Side-chain substitutions in an antibody Fv directed at S-adenosylmethionine decarboxylase proenzyme

The site on Actinomyces S-adenosylmethionine decarboxylase proenzyme poses a mixed chemical problem. An acidic helix displays a bulky tryptophan beside a loop and strand with exposed backbone, so a binder must cover nonpolar surface without stranding polar groups. All structures and binding outcomes described here are computed predictions, not measurements.

Target sequence: MSAVSLCSVSYKISGAEPHALNDLPTVESILLDAAWEAGLTAVSTAHHRFEPQGLSAVIILSESHIAAHTWPESGDGYVTLTSCRTLTPAQIEAVGEMVRRRLRARHVISSGTTL

Starting Fv: VH: QVQLQQSDAELVKPGASVKISCKASGYTFTSYYMHWAKQKPEQGLEWIGYINISDGEIKYNEKFKGKATLTADKSSSTAYMQLNSLTSEDSAVYFCKRGMIYHWGQGTTLTVSS VL: DIQMTQSPASLSVSVGETVTITCRASENVYLDLAWYQQKQGKSPQLLVYAISYLADGVPSRFSGSGSGTQYSLKINSLQSEDFGSYYCQHFIDRVGTFGGGTRLEIK

Structure prediction before any mutation:
């Protein structure tokens, strides 16, 4: 019996460009890129488009997931990433910075938990 | 802008070793895996392996174990691939690439000639 | 180890024709599949990722499809700038295995 490590990281996004937050291909490509850079296997995706705007998108990974929820009307969103592998502080920060740049966000704040 | 600048073309004799460099800029070097690929003239691409810059984890394609050695220098943001015991079959263009799919170096041509 | 078998190895076609290139994986690679275009003397350029998503700036005449172990890249109404080599790649378990390539030439 070996313990399964859990790494869970949340990213809070503020001041992001509304068009990017409402563009499903943009949001999904960010999630896929983050997962692949962490060495995770993408299995499938699911999403929902809200009226009049806003997205929920998830990438199912072989052992975890990465998801985004957006509010274009306020420029807000969040991304959650779970992994059975420990991410280093540098990796966590790099994902946050990629999200910030790709969404043209004013701020992206992260917090993680390892169990 | 993400940029991967590889070292210049090499002409070497059989049996020698060569070390190809890949200098990274425009991103946080320690946050991404660095992959290497081989392309022989008029032939396809072969994946050689990766190094996780953050913790030093390395994985090789079985075909290249013993042939290639991957290293990195965090202070200079440079990844390296050493190829040993060169033969004419090692003559190829070698690419570094950041991560799984996007950013490629310009390629380094290696010619092994007697 | 997951093998990628790409076909055809080469193809002579005319501008305006439709081309389909296939890759067969020995196991399911899920969404961890990309297609690249490589012009002579250049580095590969990403065309399609996650089976069917076009990379930025890639014309809509390119499309990817597939599931399970079989994947395809389709080029509708081929243009002169589309000649070159094409590769599929999977990324399962951080392995970056390529298909054998397809050389697309002007007839």

Numbering is sequential along each chain. Binder residues are labelled heavy-chain or light-chain, and all other numbered residues belong to the target. Each round modifies the template, the best design up to that point.

Round 1 combines heavy-chain Y32L + light-chain Y30F, replacing tyrosines that rest against target Glu37 and Val43, respectively. Predicted binding is better than that of the starting design, and the variant becomes the template. The leucine packs against Ala90 and Gln91 and hydrogen-bonds to Glu37 through its backbone, while the phenylalanine keeps the Val43 contact. The smaller leucine may let its loop settle closer, although neither substitution is tested alone.

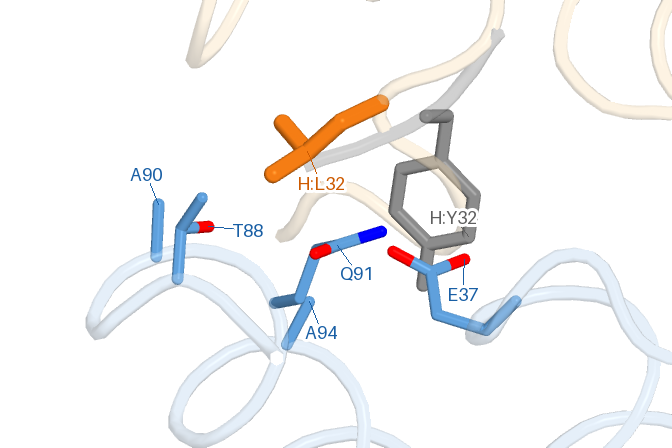
Heavy-chain Y32L near Glu37, Ala90 and Gln91, with the old side chain gray, the new one orange and target residues blue. The close-ups each come from a single predicted structure, whose polar contacts are dashed; some don't hold up in repeat predictions, and the text doesn't count them.

Round 2 tests heavy-chain Y33R + light-chain L31F. The tyrosine touches Gly39 and hydrogen-bonds to Arg85, while the leucine pairs backbones with Ala42 and lies along Ala42, Val43 and Ser44. Placed in the template, the pair shifts predicted binding very unfavorably and is dropped. No reliable pose emerges. A rigid ring might crowd the strand, or the arginine might repel Arg85.

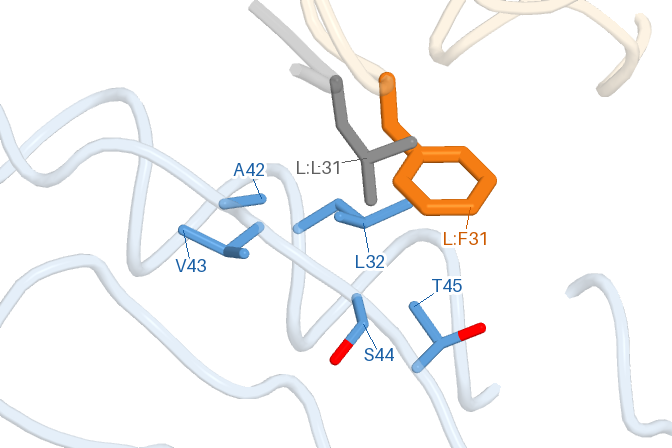
Light-chain L31F beside target Ala42, Val43 and Ser44.

Round 3 introduces heavy-chain S31D + light-chain A50P. The serine hydrogen-bonds to Glu37, and the alanine touches target Leu32 and Trp36. Put simply, the variant is predicted to stick far less tightly, and it is discarded. Its placement is uncertain, but aspartate would bring negative charge toward Glu37, and proline could distort the loop facing Trp36.

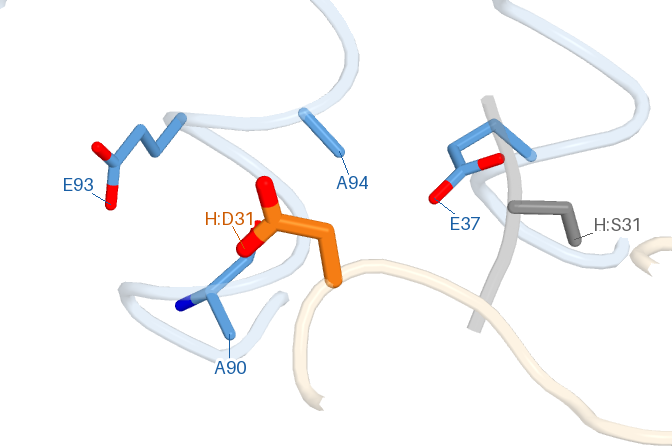
Heavy-chain S31D near target Glu37 and Ala90, with the variant laid onto the earlier design's pose.

Round 4 pairs heavy-chain Y102R + light-chain D32N. The tyrosine touches and hydrogen-bonds to Asp33, while the aspartate rests on Thr41 and hydrogen-bonds to Trp36 and the Ala42 backbone. The modeled complex suggests much tighter binding, and both substitutions enter the template. The arginine forms a salt bridge with Asp33, despite lying near target Arg102. The asparagine preserves the hydrogen bonds and adds packing against Ala42. Both make the binder less negative, which plausibly suits this acidic helix.

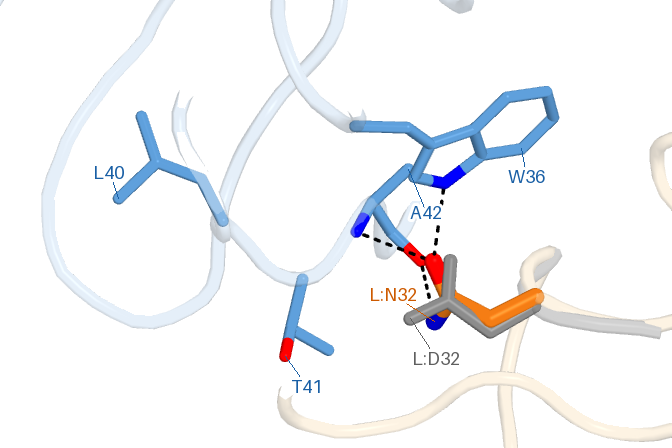
Light-chain D32N among target Trp36, Thr41 and Ala42.

Round 5 makes light-chain F91W + R94K. The phenylalanine contacts Trp36, and the arginine hydrogen-bonds to the backbone of Glu37 and Ala38 and touches Gly39, close to Arg85. Predicted binding is on par with that of the template, which is retained. The tryptophan still meets Trp36, but the lysine only grazes the target. A new salt bridge from light-chain Asp93 to Arg85 may offset the lost bonds.

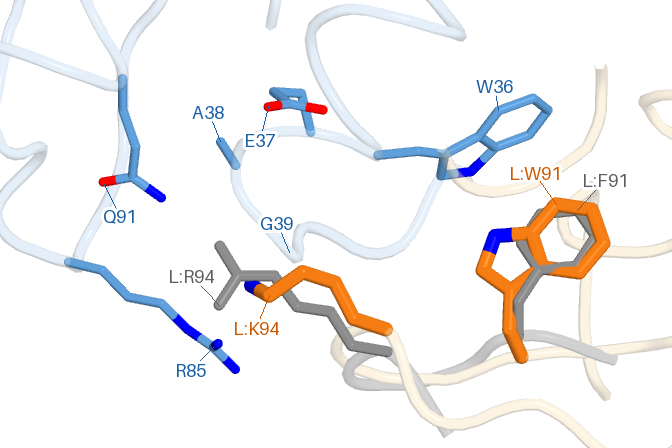
Light-chain F91W + R94K near target Trp36, Glu37, Gly39 and Arg85.

Round 6 examines heavy-chain L32I + light-chain N32M. The leucine contacts Glu37, Ala90, Gln91 and Ala94, and the asparagine links Trp36 to the Ala42 backbone. The pair moves predicted binding sharply downward and is not kept. The pose shifts, leaving the isoleucine touching only Glu37. Methionine packs where asparagine did but loses its hydrogen bonds, so filling this space is probably insufficient.

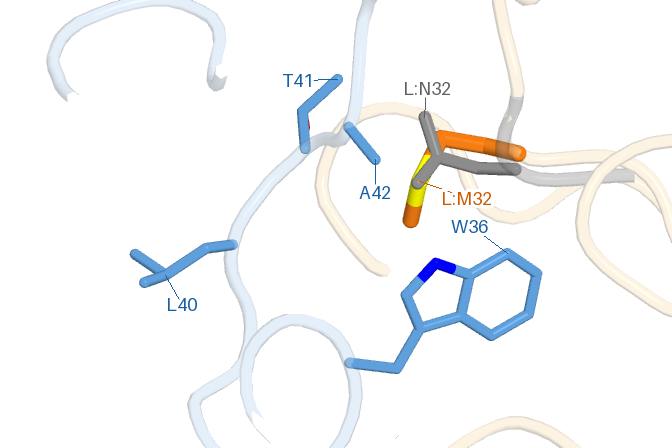
Light-chain N32M among target Trp36, Thr41 and Ala42.

Round 7 applies heavy-chain T30N + Y33R. The threonine lies against Met98 and Arg101, and the tyrosine now touches Glu37 and hydrogen-bonds to Gln91. The variant is expected to stick about as before, so the template stands. The asparagine barely reaches Ala94, while the arginine bonds to the backbone of Trp36 and Glu37, apparently displacing bonds from light-chain Arg94. Tolerance of arginine here casts suspicion on light-chain L31F in round 2, although the templates differ.

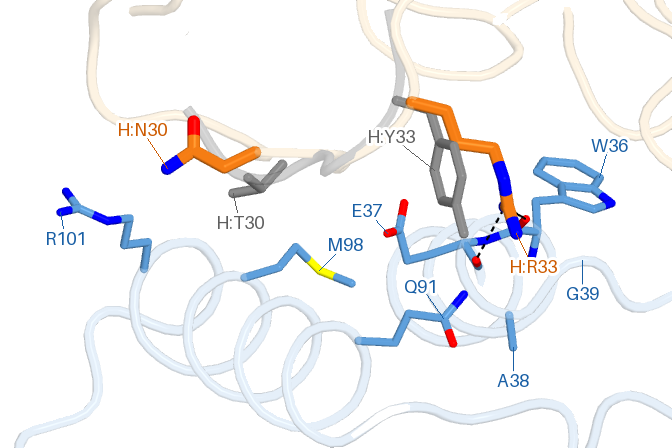
Heavy-chain T30N + Y33R with target Trp36, Glu37, Gln91, Met98 and Arg101.

Round 8 tests light-chain N32Y + R94M, replacing the asparagine bonded to Trp36 and Ala42 and the arginine bonded to the Glu37 and Ala38 backbone. Modeling suggests greatly loosened binding, and the pair is set aside. No dependable pose is found. Tyrosine may be too large for the asparagine's niche, and methionine cannot donate the arginine's hydrogen bonds.

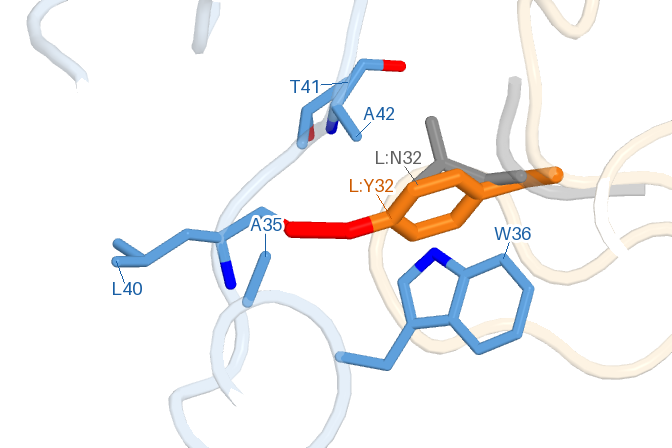
Light-chain N32Y near target Trp36, Thr41 and Ala42.

Round 9 combines heavy-chain S31P + light-chain F91W, at positions that hydrogen-bond to Glu37 and pack against Trp36, respectively. Predicted binding is worse than that of the template, which stays. The tryptophan keeps its contact, but the proline makes no consistent one, and heavy-chain Leu32 loses its backbone bond to Glu37. New salt bridges to Glu37 and Arg85 do not compensate. Since the tryptophan was tolerated in round 5, proline is the likelier cause.

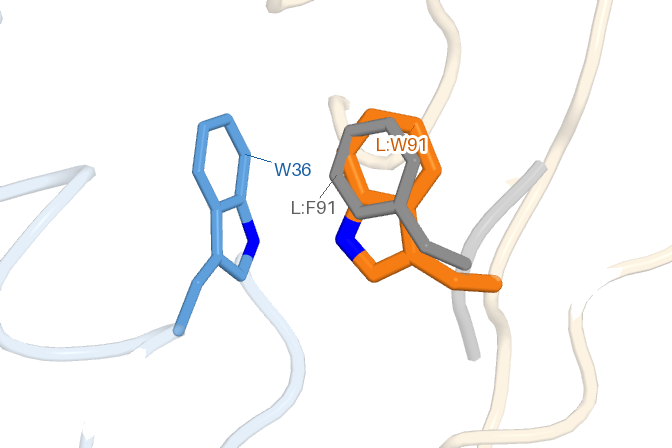
Light-chain F91W beside target Trp36.

Round 10 introduces heavy-chain Y33F + I101L. The tyrosine contacts Glu37 and Gln91, and the isoleucine rests on Trp36. In the template, these shift predicted binding unfavorably and are not adopted. The leucine still touches Trp36, but the pose moves and the phenylalanine lies on Gly39. Losing the hydroxyl that bonded to Gln91 may contribute, as may the altered branching against Trp36.

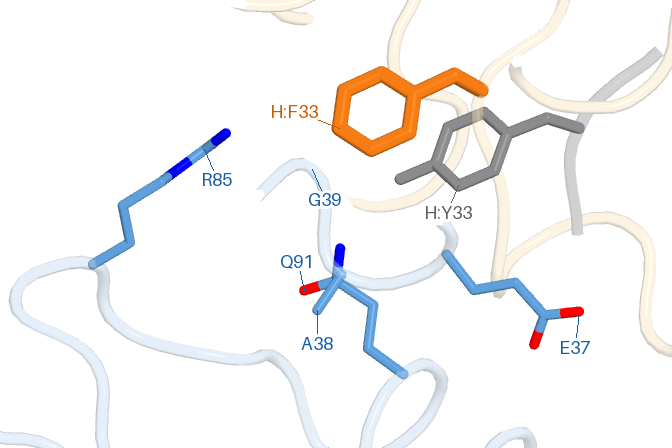
Heavy-chain Y33F near target Glu37, Gly39 and Gln91.

Round 11 makes light-chain L31M + N32G, where leucine follows the strand from Ala42 to Ser44 and asparagine bonds to Trp36 and Ala42. The variant is predicted to stick much less tightly and is dropped. In a shifted pose, methionine preserves the backbone pairing and extends to Thr45, whereas glycine scarcely touches Ala42. The missing asparagine side chain is the more plausible explanation.

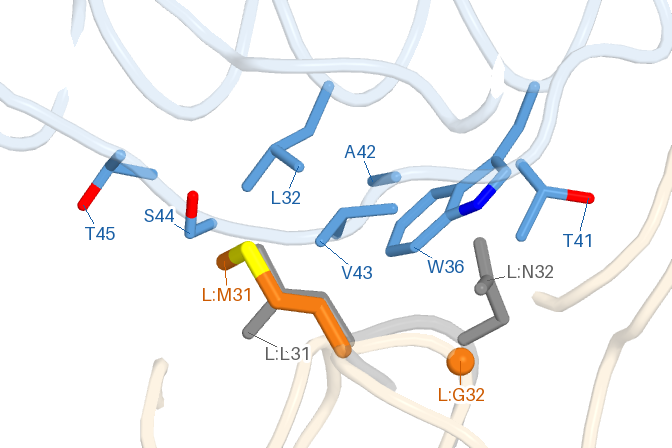
Light-chain L31M + N32G along target Trp36 and Thr41 to Thr45.

Round 12 pairs heavy-chain T30I + Y33D, altering the threonine against Met98 and Arg101 and the tyrosine against Glu37 and Gln91. The modeled complex suggests looser binding, so the template is unchanged. The isoleucine meets Ala90, the aspartate finds no stable partner, and neighboring hydrogen bonds to Glu37 disappear. A short, acidic side chain probably suits the surroundings of Glu37 poorly.

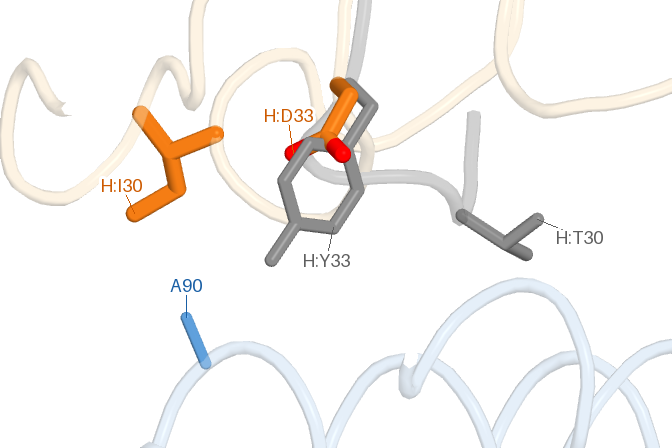
Heavy-chain T30I + Y33D near target Ala90, with the old binder laid onto the new pose.

Round 13 examines heavy-chain R102Y + light-chain R94G. The first arginine forms the Asp33 salt bridge, and the second bonds to the Glu37 and Ala38 backbone. Computed binding is far worse than that of the template, and neither substitution is kept. Tyrosine regains its hydrogen bond to Asp33 but offers no charge, and glycine has no lasting contact. Removing positive charge from an acidic interface is a likely cost, though the individual shares are unresolved.

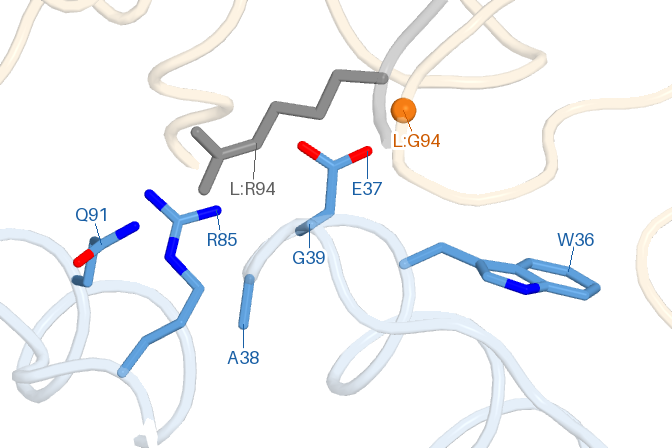
Light-chain R94G near target Glu37, Ala38, Gly39 and Arg85.

Round 14 applies light-chain Y49F + F91Y. The framework tyrosine packs against target Ser29 and Leu32, and the phenylalanine against Trp36. Together they shift predicted binding strongly for the worse and are discarded. Both new rings touch Trp36, but the pose moves and heavy-chain hydrogen bonds to Glu37 are lost. These contacts do not readily explain so large a decline.

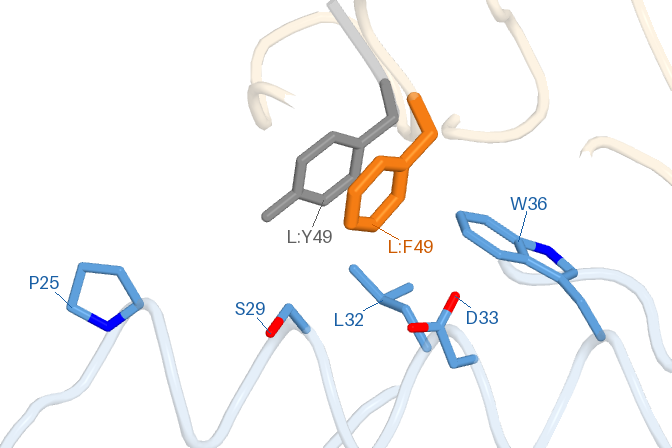
Light-chain Y49F beside target Ser29, Leu32 and Trp36.

Round 15 tests heavy-chain M100G + light-chain Y53R. The methionine lies on Trp36, and the tyrosine touches and hydrogen-bonds to Glu28. The variant is predicted to stick more tightly and becomes the template. The arginine forms a salt bridge with Glu28 and packs against target Leu32, while glycine only brushes Trp36 and Glu37. The new charge pair may drive the gain, or the vacated space may help. The pose also shifts, shedding the Glu37 hydrogen bonds of heavy-chain Ser31 and Leu32, which therefore appear dispensable.

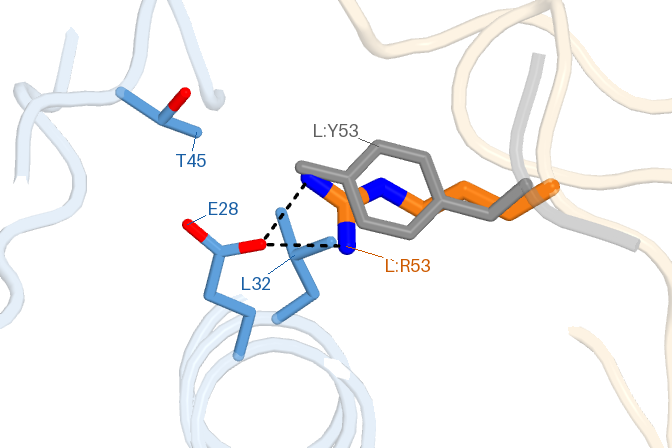
Light-chain Y53R near target Glu28, Leu32 and Thr45.

Round 16 combines heavy-chain N52D + light-chain F30Y. The asparagine barely reaches Gln91, and the phenylalanine rests on Val43. Modeling suggests essentially unchanged binding, and the template is retained. The aspartate gains a salt bridge with Arg85, perhaps offset by lost contacts to Thr88 and Thr41. Tyrosine covers Val43 as phenylalanine does, suggesting that its hydroxyl matters little.

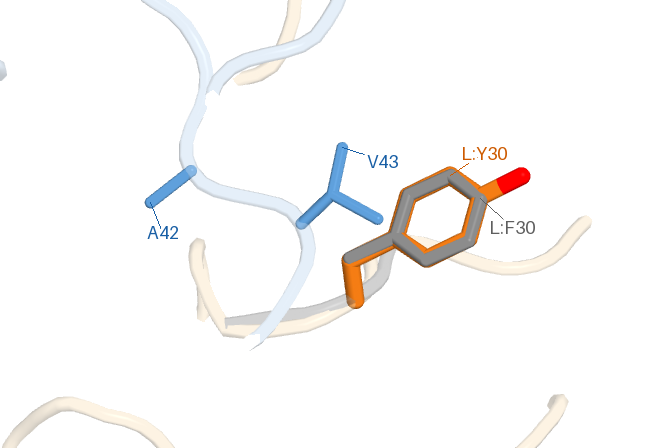
Light-chain F30Y beside target Ala42 and Val43.

The best design is that of round 15, carrying heavy-chain Y32L + M100G + Y102R and light-chain Y30F + D32N + Y53R. Its interface is confidently modeled, and its predicted binding is far better than at the start.

Final Fv: VH: QVQLQQSDAELVKPGASVKISCKASGYTFTSLYMHWAKQKPEQGLEWIGYINISDGEIKYNEKFKGKATLTADKSSSTAYMQLNSLTSEDSAVYFCKRGGIRHWGQGTTLTVSS VL: DIQMTQSPASLSVSVGETVTITCRASENVFLNLAWYQQKQGKSPQLLVYAISRLADGVPSRFSGSGSGTQYSLKINSLQSEDFGSYYCQHFIDRVGTFGGGTRLEIK

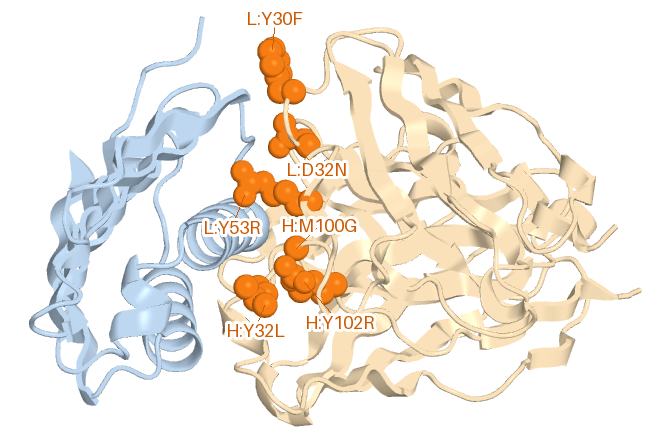
The whole final complex, with the target pale blue, the binder pale orange and side chains that differ from the start as orange spheres.

Because substitutions were paired, individual preferences remain inferences. The predictions favor positive charge along the acidic helix, with light-chain Arg53 at Glu28, heavy-chain Arg102 at Asp33 and heavy-chain Arg98 at Glu37. Acidic groups fit better opposite Arg85, where heavy-chain Glu57 sits. Target Trp36 is best surrounded by the hydrophobic surfaces of heavy-chain Ile101 and light-chain Tyr49 and Phe91, with a compact hydrogen-bonding residue, preferably asparagine, at light-chain position 32. The neighboring strand suits light-chain Leu31, paired with the Ala42 backbone, and an aromatic ring at light-chain position 30. Also favored are leucine at heavy-chain position 32, tyrosine or arginine at heavy-chain position 33, and a basic residue at light-chain position 94. The predictions argue against aspartate near Glu37, proline in the contacting loops, and bulky, nonpolar or absent side chains in place of light-chain Asn32.